# Antibody substitutions against an alphaproteobacterial host cell attachment protein

Target, a host cell attachment protein from Alphaproteobacteria: MQIPKGATVAVLDGQKLSLFHNTGDEANPSLTAAPTPAIDTDNKSGGVGHPSSSANPADSQQDEDGFTAGIADVLNKRAIEGKLKDLIVVAAPRALGELRKHYHQKLKDVLVGELSKDLTGHTSDDIQKAIAAA

Starting antibody Fv: VH: EVQLVQSGAEVKKPGASVKVSCKASGYSFTTYEMHWVRQAPGQGLEWIGGIIIYKGETFYRRKFQGRVTMTADTSTSTVYMELSSLRSEDTAVYYCARGIFGGGWFFYWGQGTLVTVSS VL: DVQVTQSPSSLSASVGDRVTITCRSSESLLNEDGFNKLSWYLHKPGKAPQLLIYEASYLDSGVPDRFSGSGSGTDFTLTISSLQPEDFATYYCQQGYSLPWTFGQGTKVEIK

Here is the predicted structure of the unmutated complex.
């Protein structure tokens, strides 16, 4: 998969988000880390202020789904405002499945592709190589 | 907004060729795949093939191999599908459709181009 | 090639009816990441196909909530919970698991 010039690469799982921009071109991409926005997880999982237990997998899954929904909210807003040129999503399979439920039409307009891999914590070079090899 | 605008209807005789165009706008043309799907009268949808535009790499359904050629012109953001040695069975509406990498489905479709093959 | 077969080939229904359409694949469409590579389209004469559901259960944006998809592996279902006048059309399933991508033969939903 080619990374368009000026594309945003979103790398996420249910707990972390990293954003990159291709500051190079299509022939010579250069993924530069972008600031990670604050993700609002309130109201995304259907509950507010609920205490959770580390022994309750349903509560942990709900927290990850809420985080992923919050990421979609940020990306959707950027797409609606015209601030998102092209988007590649690199996400763990479960997070990708949840993210898809929240795609706005304006985000789909600019969605180049999806890569179902958890590359959170990887270097920009590793991420670039994984996208190119895919 | 993403738009796929196809060329107009064509009438051809058996043995001729047809070249249908699909002009894309509202997105980064070269980073997406373009696919072609057809529907003959009274029939279902049939996938023909696709092109990975930045590579110029094509992939065709076996039954069209040797008769179909897909090309792209990046200067005009236009994909072409040429079908040669036309038969009456090739009478159909031909659609271009944009996929995403890692997908296997089509969010966006052109309006369709009717190709009629008759003697 | 992977074949997908729809049932029924046609049905007659009234506005407000619950409609179910099934799609059966000759091979499992569940990929190694846990996604079922099956999609559903609505198609009306003179119009482009419209995506309804992708990867078995993901509703495309702008598609009404009365549409839903379910199933896994080889057996899939499209459900319309309360049929509306604009839903009289032909419906296609499509596998995106392996090339060549293939469509079901279609299910025509007609007004009773």
């Amino acid at each position: 998969m080619q990374i368009p010039k000026g594309a945003t690469v979103a790398v996420l799982d249910g707990q972390k988000l990293s954003l990159f921009h291709n500051t190079g071109d299509e022939a010579n991409p250069s993924l530069t880390a972008a600031p990670t926005p604050a993700i609002d997880t309130d109201n995304k999982s259907g509950g507010v202020g609920h205490p959770s237990s580390s022994a309750n997998p349903a509560d942990s899954q709900q927290d990850e789904d809420g985080f992923t929904a919050g990421i979609a909210d940020v990306l959707n807003k950027r797409a609606i405002e015209g601030k998102l040129k092209d988007l590649i999503v690199v996400a763990a399979p479960r997070a990708l499945g949840e993210l898809r439920k929240h795609y706005h039409q304006k985000l789909k307009d600019v969605l180049v592709g999806e890569l179902s891999k958890d590359l959170t914590g990887h270097t920009s070079d590793d991420i670039q190589k994984a996208i190119a090899a895919a | 907004e993403v738009q796929l605008v196809q060329s107009g209807a064509e009438v051809k005789k058996p043995g001729a060729s047809v070249k249908v165009s699909c002009k894309a706008s509202g997105y980064s043309f070269t980073t997406y795949e373009m696919h072609w799907v057809r529907q003959a009268p009274g029939q279902g949808l049939e996938w023909i093939g696709g092109i990975i535009i930045y590579k110029g790499e094509t992939f065709y359904r076996r039954k069209f191999q040797g008769r179909v050629t897909m090309t792209a012109d990046t200067s005009t953001s236009t994909v072409y599908m040429e079908l040669s040695s036309l038969r009456s069975e090739d009478t159909a509406v031909y659609y271009c459709a944009r996929g995403i990498f890692g997908g296997g489905w089509f969010f966006y479709w052109g309006q369709g181009t009717l190709v009629t093959v008759s003697s | 090639d992977v074949q997908v077969t729809q049932s029924p080939s046609s049905l007659s229904a009234s506005v407000g009816d619950r409609v179910t359409i099934t799609c059966r694949s000759s091979e499992s469409l569940l990929n190694e990441d846990g996604f079922n590579k099956l999609s559903w389209y609505l198609h009306k004469p003179g119009k482009a196909p419209q995506l309804l559901i992708y990867e078995a259960s993901y509703l495309d944006s702008g598609v009404p909530d009365r549409f839903s998809g379910s199933g896994s592996g080889t057996d899939f279902t499209l459900t319309i919970s309360s049929l509306q006048p604009e839903d009289f059309a032909t419906y296609y399933c499509q596998q995106g698991y392996s090339l060549p991508w293939t469509f079901g033969q279609g299910t025509k939903v007609e007004i009773k």

The site spans the target's N-terminus, a helical surface around P93, R100, Q105, K108 and D109, and a loop and strand running from L111 to S116, with D86 and A134 also taking part. Antibody residues are marked heavy-chain or light-chain and numbered sequentially along each chain. All structures and binding changes here are computed by a model, and none is measured. Each mutant is compared with the baseline, the best design so far.

## Heavy-chain T31A and F101W

What follows from a smaller side chain in CDR-H1 and a larger ring in CDR-H3?

Result: A predicted gain, and both substitutions enter the baseline. Heavy-chain A31 keeps the contact with target P4 and adds V112. Heavy-chain W101 retains phenylalanine's backbone hydrogen bonds to target V112 and E114 and its packing against M1 and A134, while also resting against E114 and L115. The broader ring may cover this strand better, though either substitution could be responsible.

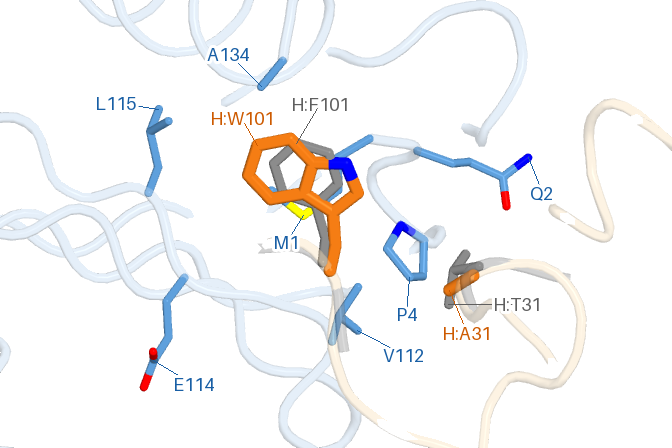
Heavy-chain T31A and F101W near target M1, P4, V112 and E114, with old side chains gray, new ones orange and target residues blue. Here and below, any dashes link polar atoms that lie close in one sampled model; a bond that most other predictions lack is treated as absent in the text.

## Heavy-chain T30I and light-chain D33S

How does the antibody fare with isoleucine in CDR-H1 and serine in CDR-L1?

Result: It is predicted to bind more weakly, so the baseline stays. Heavy-chain I30 lacks the hydroxyl that lets threonine hydrogen-bond to target Q2. Light-chain D33 sits against target S116, which the shorter serine only grazes. Packing against target L111 and K101 also thins, so the cost may be spread out.

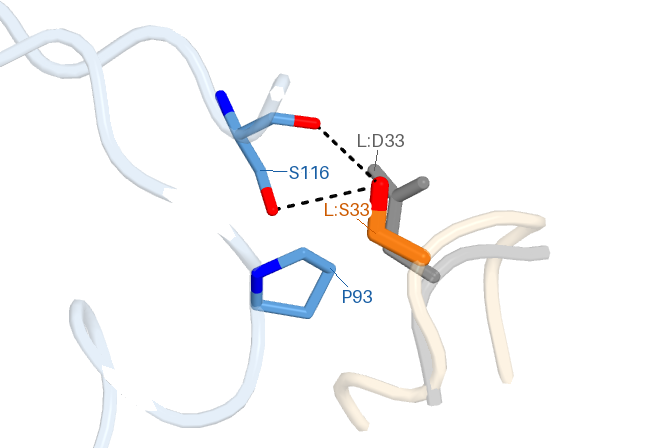
Light-chain D33S beside target P93 and S116.

## Heavy-chain Y32F and G102N

What happens when CDR-H1 gives up a hydroxyl and CDR-H3 acquires an amide?

Result: A large predicted loss. In the baseline, heavy-chain Y32 hydrogen-bonds to the target backbone at V110, L111 and V112, while heavy-chain G102 skims target E114. The mutant cannot be placed reliably, so explanations are tentative: phenylalanine has no hydroxyl for such bonds, and asparagine may crowd the loop.

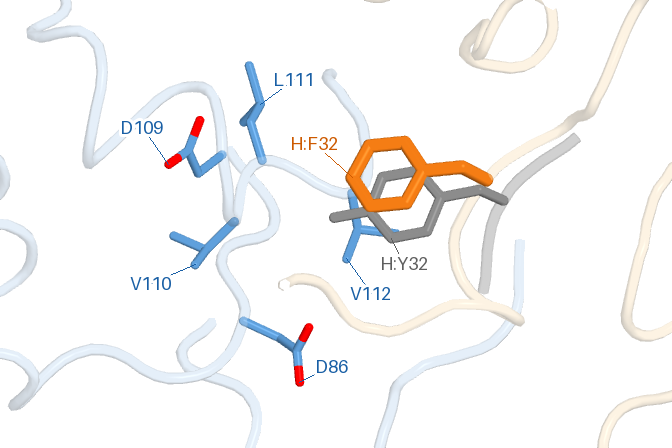
Heavy-chain Y32F overlaid on the baseline pose, near target V110, L111 and V112.

## Heavy-chain S28T and F106L

Does it matter if CDR-H1 adds a methyl group while CDR-H3 loses a ring?

Result: The pair is expected to hurt greatly, and its binding geometry is uncertain. Heavy-chain S28 hydrogen-bonds to target D86, as threonine could too. Heavy-chain F106 has no consistent target contact, so any role is probably indirect, perhaps in supporting its loop.

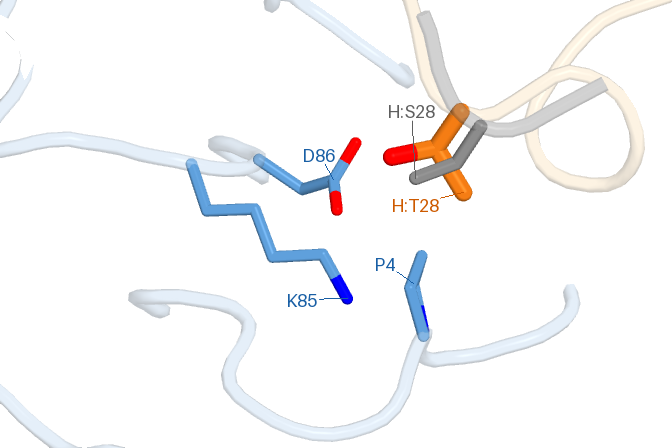
Heavy-chain S28T overlaid on the baseline pose, near target P4, K85 and D86.

## Heavy-chain T30S and light-chain F35I

What is the effect of trimming side chains in both CDR-H1 and CDR-L1?

Result: This is predicted to weaken binding sharply. Light-chain F35 lies against target P93, L96 and R100, whereas isoleucine merely brushes R100, suggesting that this helix suits a broad ring. Heavy-chain S30 also loses threonine's hydrogen bond to target Q2, so the causes cannot be separated.

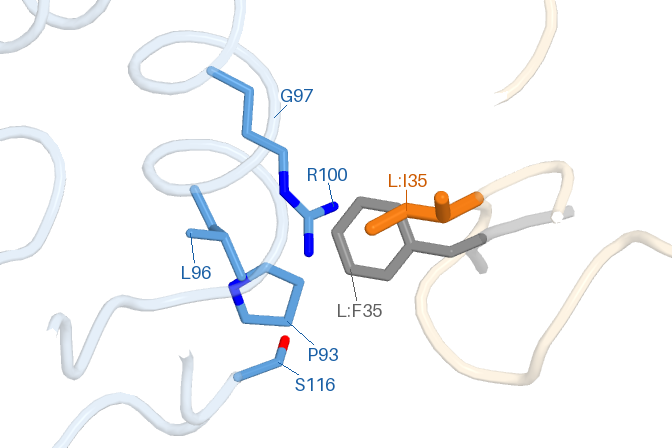
Light-chain F35I beside target P93, L96 and R100.

## Light-chain Y58F and S98T

How do phenylalanine in CDR-L2 and threonine in CDR-L3 compare with the baseline?

Result: The mutant is predicted to bind more tightly, and both substitutions carry forward. Light-chain F58 keeps tyrosine's packing against target G97 and R100 but leaves K101. Light-chain position 98 makes no lasting target contact in either form. Elsewhere, hydrogen bonds to the target backbone at D109 and V110 drop away, so the contacts do not explain the gain.

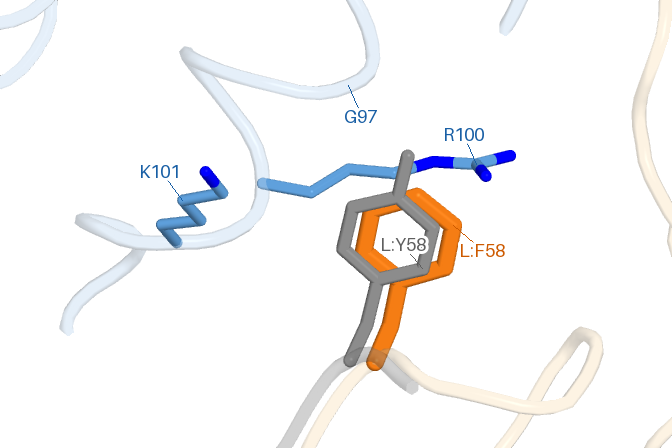
Light-chain Y58F beside target G97, R100 and K101.

## Heavy-chain S28H and T30W

What do two aromatic side chains do in CDR-H1?

Result: They bring a large predicted loss. Heavy-chain S28 and T30 hydrogen-bond to target D86 and Q2, respectively. Rings may be too bulky here, although the mutant yields no dependable structure to check.

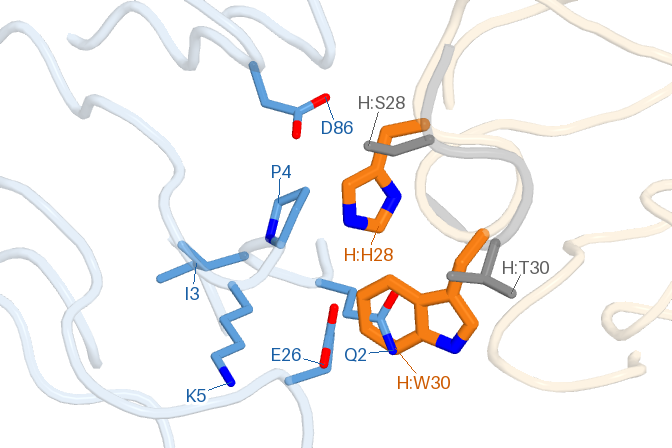
Heavy-chain S28H and T30W overlaid on the baseline pose, near target Q2, P4 and D86.

## Heavy-chain I100F and light-chain D33E

How does binding respond to a bigger hydrophobic residue in CDR-H3 and a longer acid in CDR-L1?

Result: The mutant is predicted to bind far more weakly, with its placement unresolved. Heavy-chain I100 nestles along target L111 through E114, and light-chain D33 hydrogen-bonds to target S116. Either enlargement could disturb a close fit.

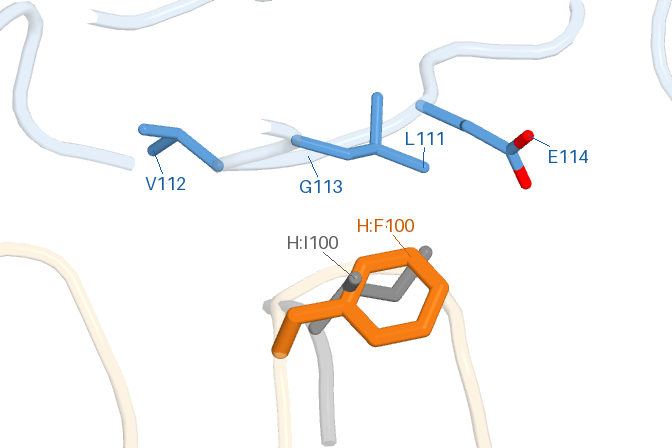
Heavy-chain I100F beside target L111, V112, G113 and E114.

## Heavy-chain I100V and W101Y

What if these neighboring CDR-H3 residues both shrink?

Result: The change is expected to hurt considerably. In the baseline, heavy-chain I100 covers target L111 through E114, and heavy-chain W101 meets target M1 and V112. Smaller side chains may leave gaps, but the new contacts cannot be established.

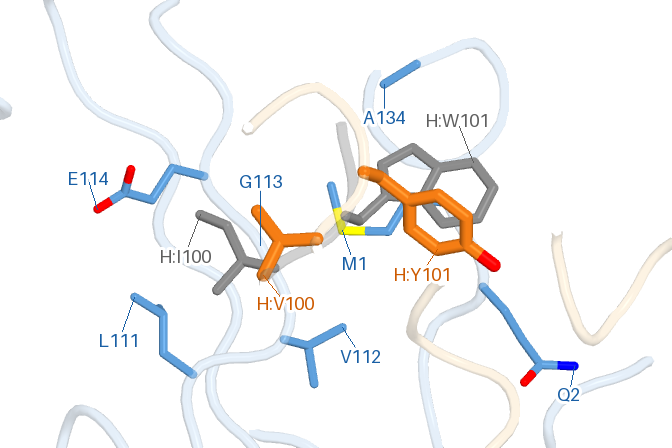
Heavy-chain I100V and W101Y overlaid on the baseline pose, near target M1, V112 and E114.

## Heavy-chain Y54F and light-chain Y54K

What comes of replacing tyrosines in CDR-H2 and the light-chain framework?

Result: A steep predicted loss, with no trustworthy model of the complex. Heavy-chain Y54 rests against target Q2, and light-chain Y54 against target R100. Lysine would put a positive charge beside that arginine, plausibly repelling it.

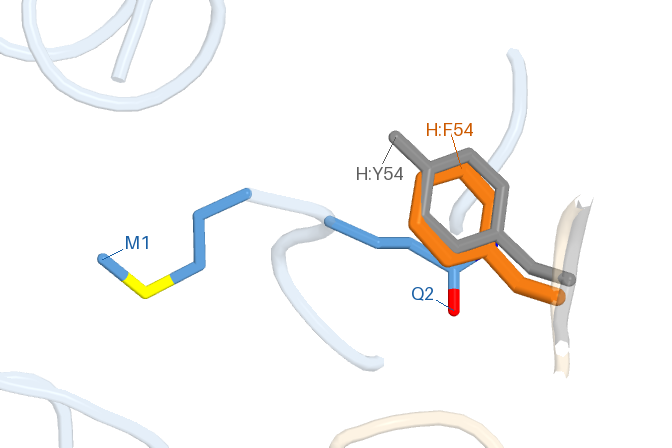
Heavy-chain Y54F overlaid on the baseline pose, near target M1 and Q2.

## Heavy-chain Y54F and light-chain S61K

How does the same CDR-H2 substitution fare alongside lysine in CDR-L2?

Result: This combination is predicted to weaken binding greatly. Light-chain S61 hydrogen-bonds to target Q105 and K108. A long, positive side chain might crowd the first and repel the second, though the mutant's arrangement is uncertain.

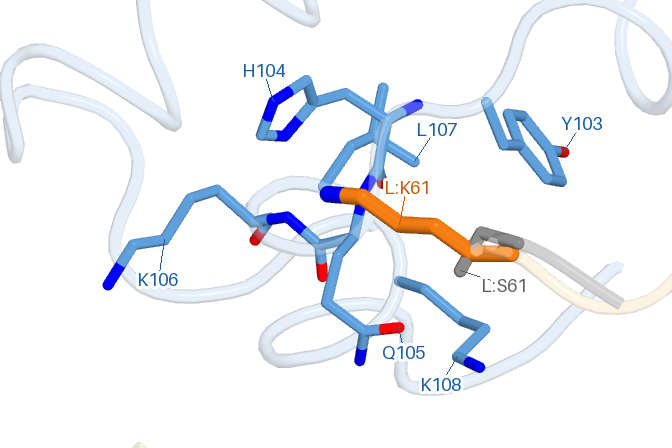
Light-chain S61K overlaid on the baseline pose, near target Q105 and K108.

## Heavy-chain Y108A and light-chain F58L

What happens when rings in CDR-H3 and CDR-L2 become aliphatic side chains?

Result: The antibody is predicted to bind much more weakly. Heavy-chain Y108 hydrogen-bonds to target Q105 and D109, whereas alanine holds no stable contact. Light-chain L58 keeps target R100 but trades G97 for K101. Heavy-chain I100 also loses target G113 and E114. The missing tyrosine bonds are a likely contributor.

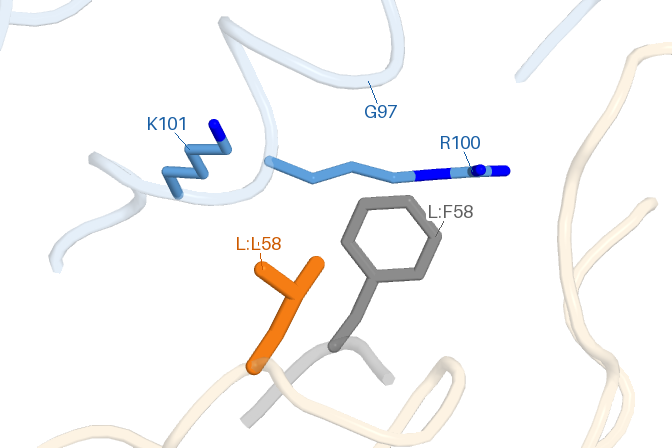
Light-chain F58L beside target G97, R100 and K101.

## Heavy-chain Y54F and light-chain E55L

What if phenylalanine in CDR-H2 accompanies leucine in CDR-L2?

Result: The predicted loss is large, and no clear binding mode emerges. Leucine cannot replace the salt bridge from light-chain E55 to target R100. Heavy-chain Y54F, beside target Q2, never appears alone, so its share in these losses is unknown.

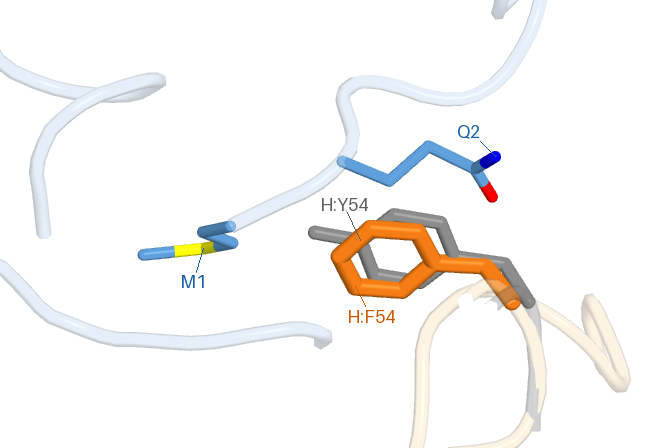
Heavy-chain Y54F superimposed on the baseline pose, with target M1 and Q2.

## Heavy-chain W105Q and light-chain F58K

How do polar replacements for rings in CDR-H3 and CDR-L2 perform?

Result: They are expected to hurt badly, and the complex is poorly defined. Heavy-chain W105 only grazes target R100 and E114 but may brace its loop. Light-chain F58 lies against target G97 and R100, where lysine could introduce repulsion.

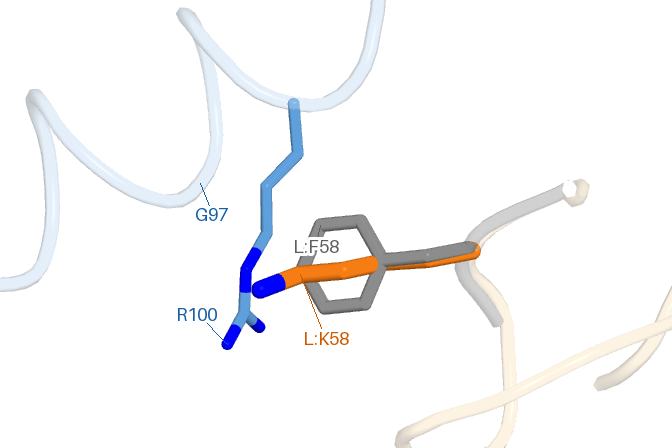
Light-chain F58K overlaid on the baseline pose, near target G97 and R100.

## Heavy-chain S28T and E33L

What follows when CDR-H1 takes threonine and exchanges an acid for leucine?

Result: A large predicted gain, and both substitutions are kept. Heavy-chain T28 preserves serine's hydrogen bond to target D86, while heavy-chain position 33 has no persistent target contact before or after. Heavy-chain Y108 gains packing against target K108, but hydrogen bonds from heavy-chain T30 to target Q2 and light-chain S61 to target K108 disappear.

These contacts hardly explain so large a change. Leucine might stabilize the antibody's loops or remove an unfavorable charge. Heavy-chain S28T also appears in a predicted loss with F106L, suggesting that its partner matters.

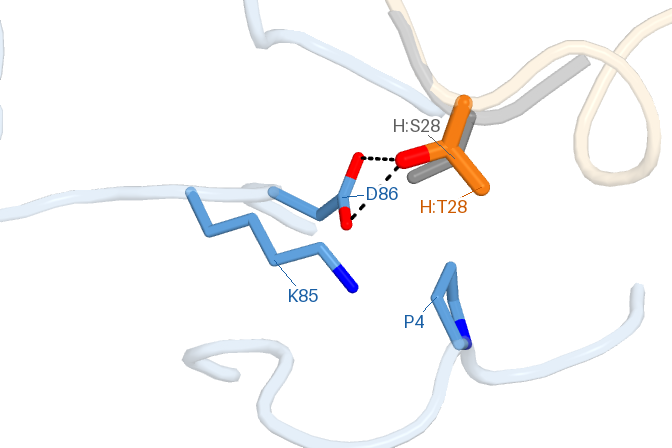
Heavy-chain S28T beside target P4, K85 and D86.

## What the predictions favor

The best design carries heavy-chain S28T, T31A, E33L and F101W with light-chain Y58F and S98T, and is predicted to bind far more tightly than the start.

Its sequence: VH: EVQLVQSGAEVKKPGASVKVSCKASGYTFTAYLMHWVRQAPGQGLEWIGGIIIYKGETFYRRKFQGRVTMTADTSTSTVYMELSSLRSEDTAVYYCARGIWGGGWFFYWGQGTLVTVSS VL: DVQVTQSPSSLSASVGDRVTITCRSSESLLNEDGFNKLSWYLHKPGKAPQLLIYEASFLDSGVPDRFSGSGSGTDFTLTISSLQPEDFATYYCQQGYTLPWTFGQGTKVEIK

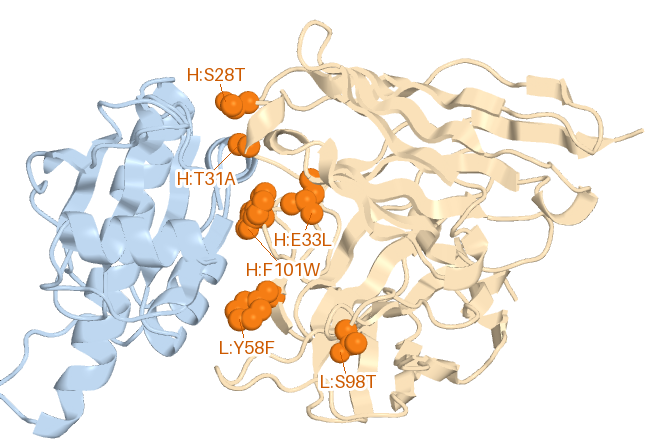
The final complex, with the target pale blue, the antibody pale orange and side chains that differ from the start as orange spheres.

Along target L111 through E114, the predictions favor close packing and hydrogen bonds to the backbone, supplied by heavy-chain Y32, I100 and W101. Target D86 suits a small hydroxyl residue at heavy-chain position 28, and target S116 pairs with light-chain D33.

On the helical surface, they favor aromatic rings at light-chain positions 35, 54 and 58, with acids at light-chain 55 and 60 facing target R100 and K108. Heavy-chain Y108 and light-chain S61 offer hydroxyls around target Q105 and D109.

They disfavor lysine near target R100 or K108, removal of those rings or the R100 salt bridge, bulky residues at heavy-chain 28 and 30, and resizing heavy-chain I100. Because every mutant pairs two substitutions, each single-position preference remains an inference.